# Designing a minibinder for a Staphylococcus N-acetyltransferase

The target is a Staphylococcus N-acetyltransferase, possibly one domain of the full protein.

Target sequence: MFLVNYESKFLPYIMSYQLTYDQIHFPKTPSVHINNAQYNSDMNCILGFNDDNNLVTFFVLQQASEYAQYFTSTKNATIFLKAFSTDARFLQNGYAKSCLLLLDDFIKTHYPHVQFIALVVNEDNVISYNLYNSVGFYNTGQTILKYGVKQQLLQKTINL

The site runs from target S8 to Y39. Its helical parts include L11, M15, Y21, N35 and Y39, and its loops include I24, P27 and T29.

The starting binder has 64 residues: MTLEEQLKMLKKAYRMLLKRLREMQKNDGADPKDFIVIAYQAIDVYQFIIEIEKKMKEEEDDDD

Predicted structure:
Amino acid sequence: MFLVNYESKFLPYIMSYQLTYDQIHFPKTPSVHINNAQYNSDMNCILGFNDDNNLVTFFVLQQASEYAQYFTSTKNATIFLKAFSTDARFLQNGYAKSCLLLLDDFIKTHYPHVQFIALVVNEDNVISYNLYNSVGFYNTGQTILKYGVKQQLLQKTINL
Amino acid sequence: MTLEEQLKMLKKAYRMLLKRLREMQKNDGADPKDFIVIAYQAIDVYQFIIEIEKKMKEEEDDDD
Repeated sequence: MFLVNYESKFLPYIMSYQLTYDQIHFPKTPSVHINNAQYNSDMNCILGFNDDNNLVTFFVLQQASEYAQYFTSTKNATIFLKAFSTDARFLQNGYAKSCLLLLDDFIKTHYPHVQFIALVVNEDNVISYNLYNSVGFYNTGQTILKYGVKQQLLQKTINL
Repeated sequence: MTLEEQLKMLKKAYRMLLKRLREMQKNDGADPKDFIVIAYQAIDVYQFIIEIEKKMKEEEDDDD
């Protein structure tokens, strides 16, 4: 498995990427994030490919995120992980965890000044919470209320 | 890929998504949740088409 930045040559893979109703807050497909990233230079869309060259995971990395206010002393060394998904055809194959285990090395290579990864997870999303916890994310104890949705702020230190 | 190549691919994908929606409307066993996902994929692809077309027009206006 390997991670790459989105490039337009990968558009066919994005068009074939599948999500279920339960995987996505309507309407949020990778196409939306790719389109938005064209106008926001602090956002990068990241593609995870398996060893058979299937696109299996998608996520966004963003440095100057709207959540930067929660990292006052470390905001310039923190990158925000958003919109993490696994293609519906490849669920329950361990690709989500495998992707997250590659994240430290990817960030060391592409964002050498970043020391922390942060994300939010909905309070009731136990599956995603346990996944992030299993790869070294911990609950900061901060809760964010956004449009009536209660979210937990998690953080991970990038291993040297 | 050039903007023109991306636009061609996005339009093809949009047409295929619309074809799937029409087929699902004719199928009594189609899951309504699957229909909703395909409909919103089509909306997202359509918005991408609009932004690519806008970007192509801006590049034409900048050519001397």

Its first helix lies against target S8 through M15, while its second reaches from target Y21 to Y39. All structures and binding outcomes here are computed predictions, not laboratory measurements. Each candidate is made from the current lead, initially this starting design, and compared with it.

## F48L and K55R

Is the F48L, K55R candidate a stronger binder? No, it is predicted to be weaker. In the lead's second helix, F48 rests against target S31, I34 and N35, while K55 only grazes target Q38. The candidate has no reliably modelled placement. Leucine may cover less surface than the aromatic ring, but the two replacements' effects cannot be separated.

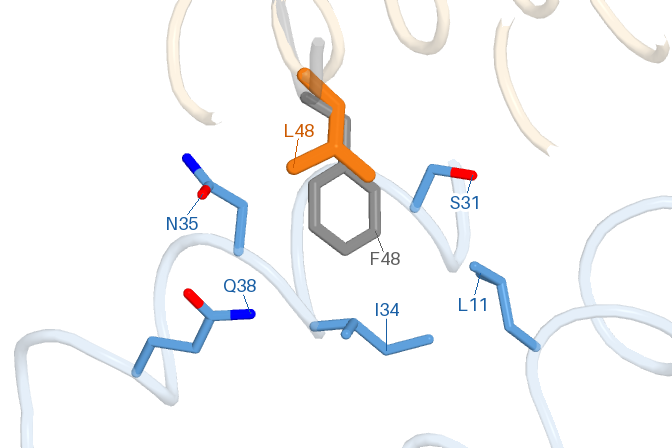
F48L near target S31, I34 and N35, with the old side chain gray, the new one orange and target residues blue. Each close-up shows one of several predicted models, with close polar atoms joined by dashes; the discussion ignores those that don't recur across predictions.

## Q6G and V45T

How do Q6G and V45T change affinity for the target? They probably lower it sharply. Binder Q6, in the first helix, touches target S8 and L11, and V45, in the second, meets target M15. The candidate's placement is uncertain. Glycine removes a side chain and can loosen a helix, while threonine brings a hydroxyl to a nonpolar contact, so either could be responsible.

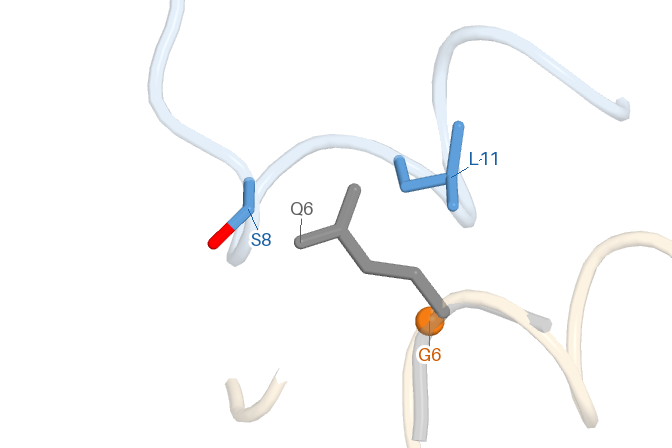
Q6G, laid onto the earlier design's pose, near target S8 and L11.

## Y40I and D44Y

How do Y40I and D44Y alter the way the binder recognises the target? Predicted recognition worsens greatly. Midway along the second helix, Y40 leans on target F26 and P27, and D44 hydrogen-bonds to both the side chain and backbone of target T29. No dependable pose emerges. A bulky tyrosine seems unlikely to reproduce aspartate's short bonds, though Y40I may also contribute.

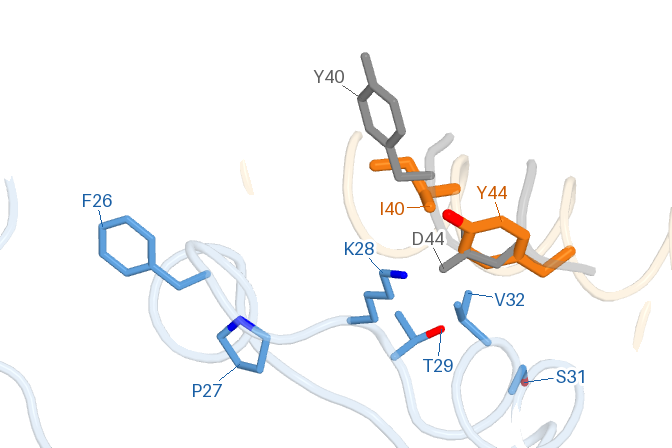
D44Y and Y40I near target F26, P27, T29 and V32.

## D44E and E51D

Is the D44E, E51D candidate a stronger binder? No, it is predicted to be far weaker, with no settled pose. Both replacements preserve charge but change reach. Position 44 lengthens beside target T29, while position 51 shortens where glutamate touches target N35 and hydrogen-bonds to Y39. Geometry therefore appears to matter beyond charge at one or both positions.

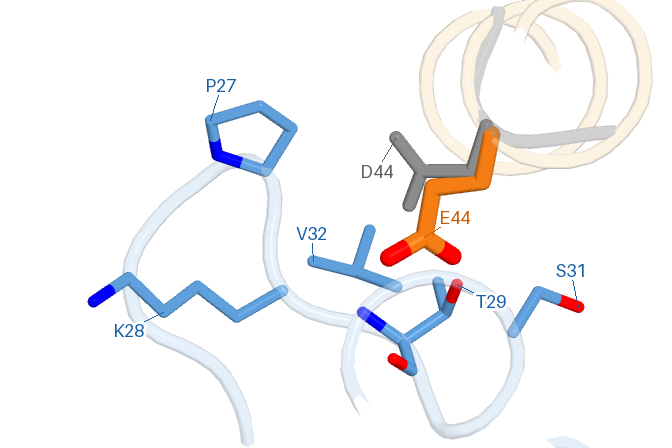
D44E, laid onto the earlier design's pose, near target T29 and V32.

## Y40L

How does Y40L change affinity? It probably leaves it about unchanged. Leucine gives up the tyrosine's contacts with target F26 and P27 and meets target I24 instead. One nonpolar contact seems to compensate for another, suggesting that the ring is dispensable. The starting design remains the current lead.

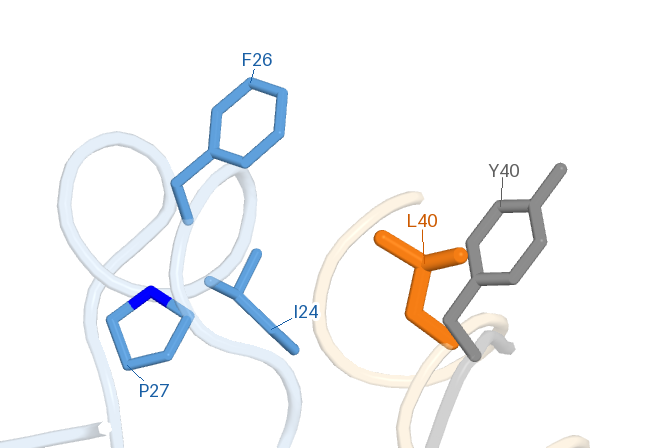
Y40L near target I24, F26 and P27.

## V37A

How does V37A alter recognition of the target? Predicted recognition becomes much worse. Binder V37, early in the second helix, sits against the ring of target Y21, and with alanine the binder cannot be placed reliably. Losing valine's branched methyl groups plausibly leaves a gap in an important hydrophobic contact.

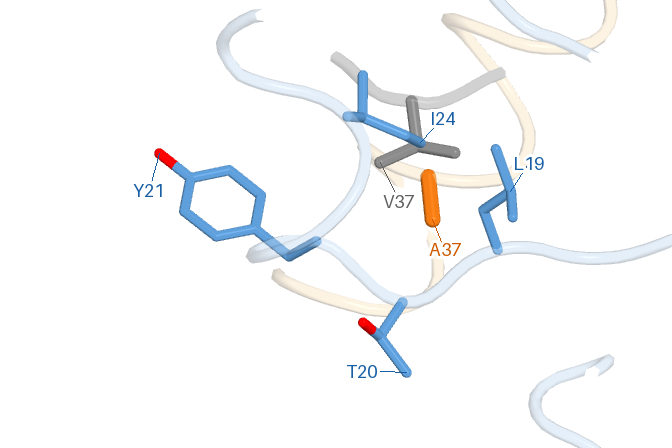
V37A near target T20, Y21 and I24.

## E51M

Is the E51M candidate a stronger binder? No, it is expected to bind about as well. Methionine loses glutamate's hydrogen bond to target Y39 but lies along N35, Q38 and Y39. Elsewhere, binder Y40 gains contact with target I24, and D44 loses its bond to the target T29 backbone. These changes may cancel, and position 51 apparently needs no negative charge.

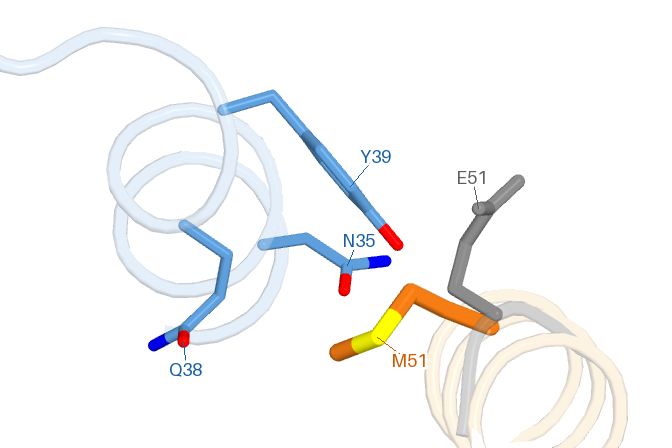
E51M near target N35, Q38 and Y39.

## Q6K and E51L

How do Q6K and E51L change affinity? They probably reduce it greatly, and the resulting pose is unreliable. Lysine brings positive charge to where Q6 meets target S8 and L11, while leucine cannot make E51's side-chain hydrogen bond to target Y39. Methionine is tolerated without that bond, so suspicion falls on the lysine or on leucine's branched shape.

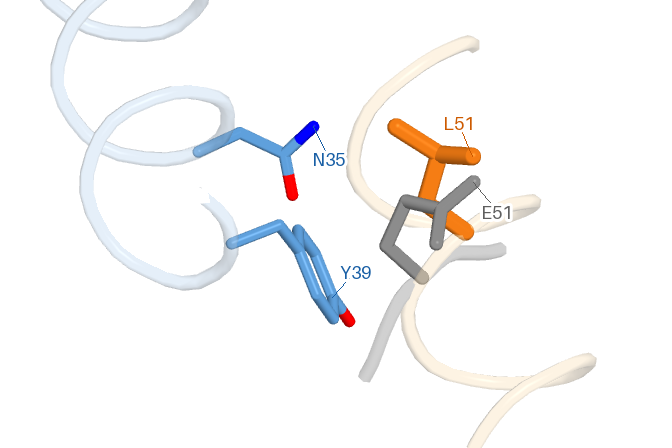
E51L near target N35 and Y39.

## D44Q and K55R

How do D44Q and K55R alter recognition? In the prediction it deteriorates badly, leaving no trustworthy placement. Glutamine is longer than aspartate and uncharged, which could disrupt the bonds to target T29. Arginine replaces a lysine that only brushes target Q38, making position 44 the likelier cause, although this pair cannot establish that.

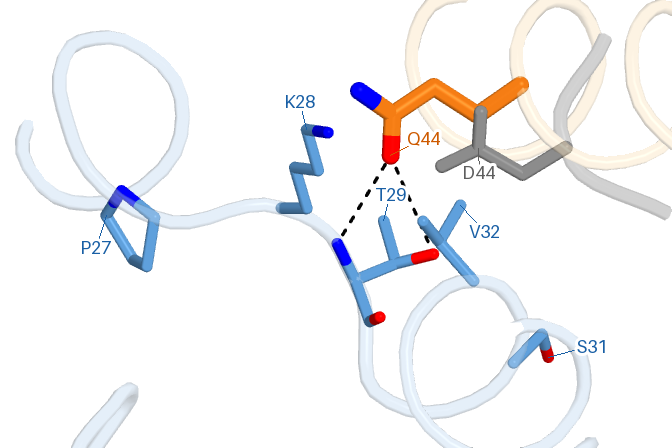
D44Q near target T29, S31 and V32.

## E51S

Is the E51S candidate a stronger binder? Yes, it is predicted to be stronger. Where glutamate bonds to target Y39 and merely touches N35, serine hydrogen-bonds to N35, stays against Y39 and bonds to it through the binder's backbone. Binder Y40 also picks up target I24. A small polar side chain may let the helix settle more snugly here. E51S is carried forward in the current lead.

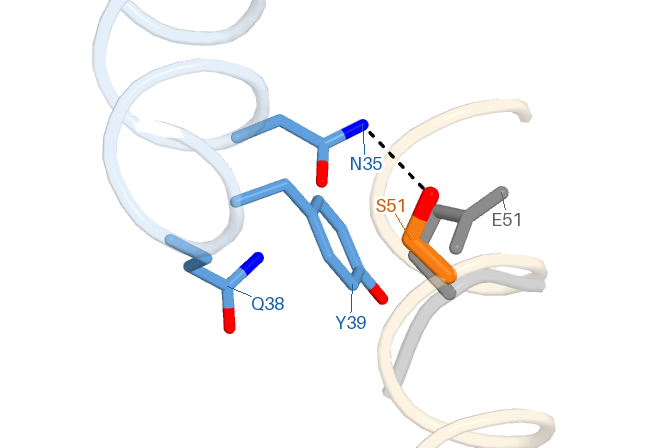
E51S near target N35, Q38 and Y39.

## K33E and Y40I

How do K33E and Y40I change affinity? They probably lower it steeply. In the current lead, K33 lies against target Y21 and Y40 against target I24, but the candidate finds no convincing pose. Reversing the charge at 33 could be unfavorable near the tyrosine ring and the acidic target D22, though the effect of Y40I is not isolated.

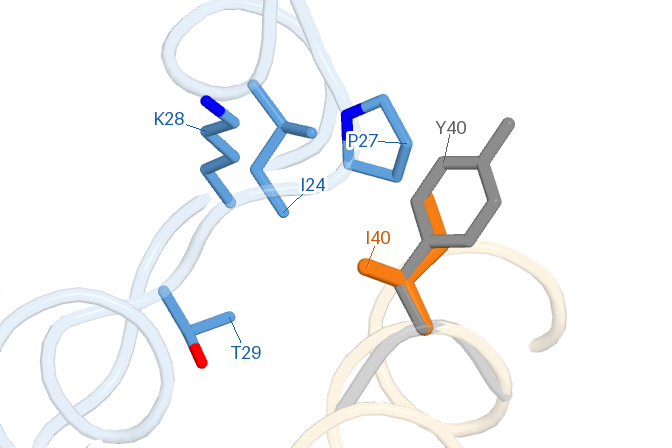
Y40I, laid onto the earlier design's pose, near target I24 and P27.

## F48L and K55R with S51

How do F48L and K55R alter recognition now that S51 is present? Predicted recognition worsens. L48 keeps target S31 and N35 but loses phenylalanine's contact with I34. R55 forms a hydrogen bond to target Q38, and S51 adds bonds to target Q38 and Y39. The lost hydrophobic contact may outweigh these polar gains, but neither replacement is tested alone.

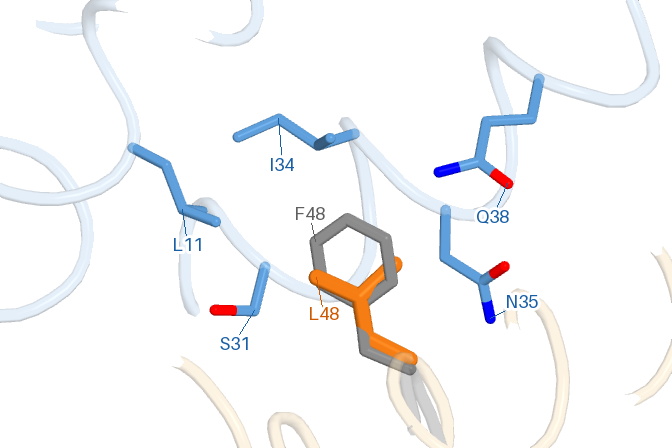
F48L near target S31, I34 and N35.

## I52Y

Is the I52Y candidate a stronger binder? No, the prediction is for weaker binding. Late in the second helix, both isoleucine and tyrosine only skim target Q38, and binder S51 gains a bond to target Y39. The contacts do not explain the decline.

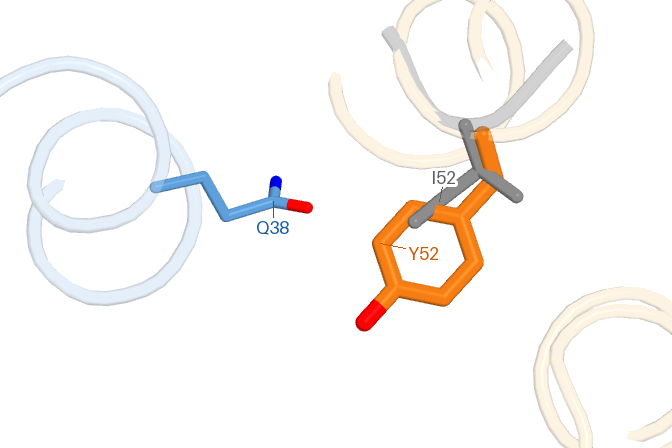
I52Y near target Q38.

## D44Q

How does D44Q alone change affinity? It probably lowers it drastically. The lead's D44 hydrogen-bonds to target T29 and nestles against T29 and V32, whereas the glutamine candidate has no dependable pose. Candidates with glutamate or tyrosine here also fare poorly, suggesting that this spot suits aspartate's short reach.

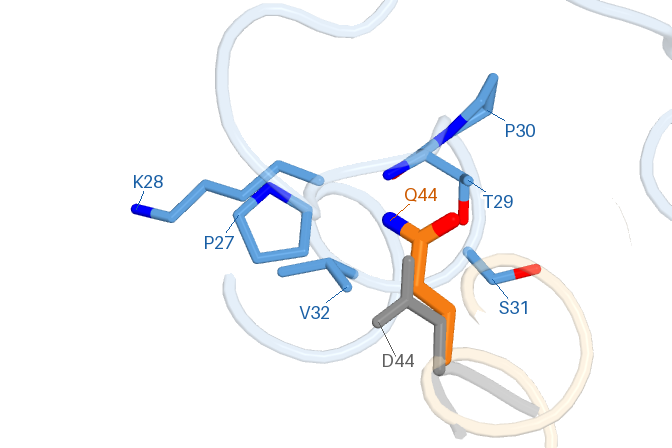
D44Q, laid onto the earlier design's pose, near target T29 and V32.

## Q41L

How does Q41L alter recognition? It is predicted to worsen. In the lead's second helix, Q41 hydrogen-bonds to the backbone of target Y17. Leucine cannot do so and touches target T29 instead. Although binder S51 gains a bond to target Y39, giving up the polar partner for Y17 seems a poor trade.

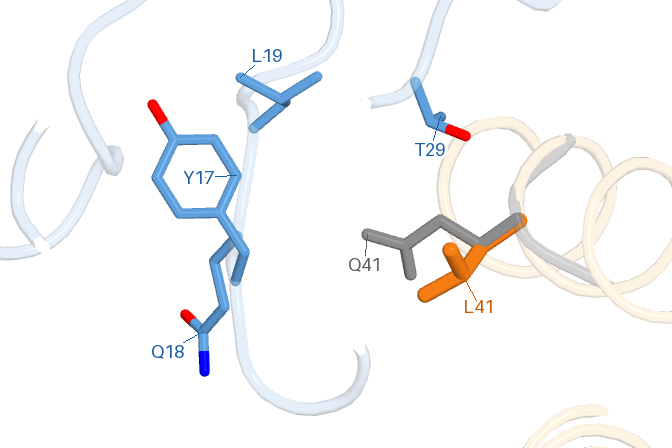
Q41L near target Y17 and T29.

## Q6R

Is the Q6R candidate a stronger binder? No, it is predicted to be much weaker. Arginine still meets target S8 and L11, and S51 gains a bond to target Y39, but binder A13 and V45 both lose target M15. The long, charged side chain may shift the helices off this hydrophobic patch, a reading consistent with the poor showing of the Q6K pair.

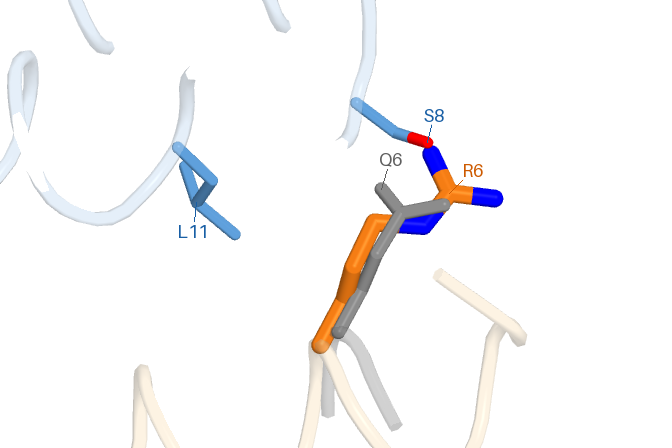
Q6R near target S8 and L11.

## Y40I and I43R

How do Y40I and I43R change affinity? They probably raise it. I40 retains the tyrosine's contact with target I24 and adds P27. Binder I43 has no lasting target contact, but R43 reaches the target P27 backbone with a hydrogen bond. S51 also gains a bond to target Y39, while D44 loses some packing against target T29. Together the replacements seem to hold the loop better, though neither can take sole credit. Both join E51S in the current lead.

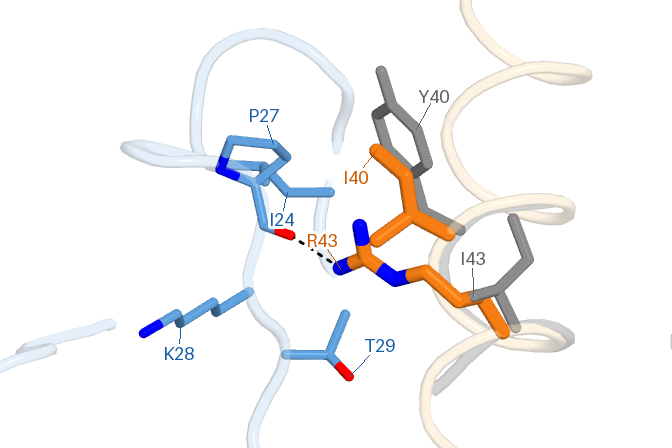
Y40I and I43R near target I24, P27, K28 and T29.

## K33P

How does K33P alter recognition? Predicted recognition worsens. Proline touches target Y21 as lysine does, binder Q41 bonds to the target Y17 backbone, and D44 regains packing against target T29. These contacts do not account for the loss, although proline's rigid ring may distort the beginning of the second helix.

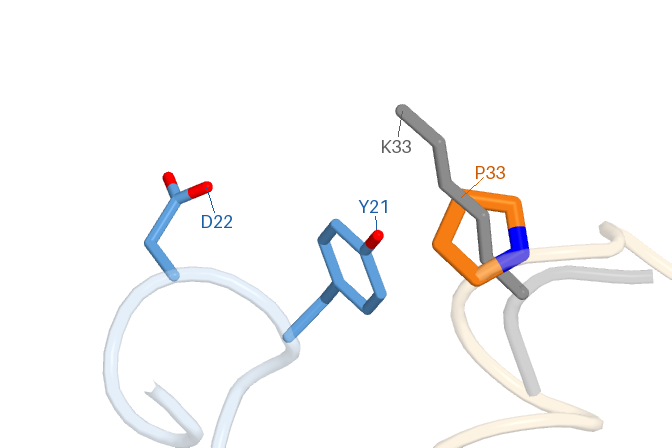
K33P near target Y21 and D22.

## What the target wants from a binder

The best design carries Y40I, I43R and E51S. It has a confidently modelled interface and is predicted to bind far better than the start.

Final sequence: MTLEEQLKMLKKAYRMLLKRLREMQKNDGADPKDFIVIAIQARDVYQFIISIEKKMKEEEDDDD

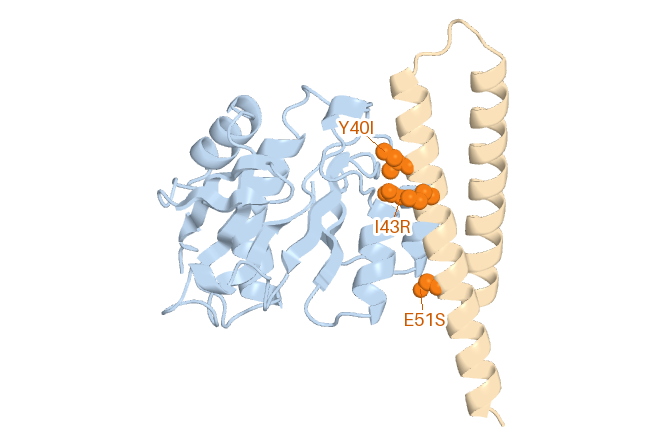
The whole final complex, with the target pale blue, the binder pale orange and side chains that differ from the start as orange spheres.

The predictions favor nonpolar coverage of target L11, P12 and M15 by binder M9, L10, A13 and V45, with neutral glutamine at nearby position 6. Around target Y21 they favor lysine at binder position 33 and more bulk than alanine at 37. Binder position 40 accepts aliphatic side chains facing target I24, while keeping F48 against target I34 has support only from paired replacements.

The favored polar contacts are specific: aspartate at binder 44 for target T29, serine at 51 for target N35 and Y39, glutamine at 41 near the target Y17 backbone and, alongside I40, arginine at 43 for the target P27 backbone.

The predictions argue against longer side chains at binder position 44, arginine at 6, proline at 33, alanine at 37, leucine at 41 and tyrosine at 52. They also caution against valuing an extra hydrogen bond when it comes with lost hydrophobic contact.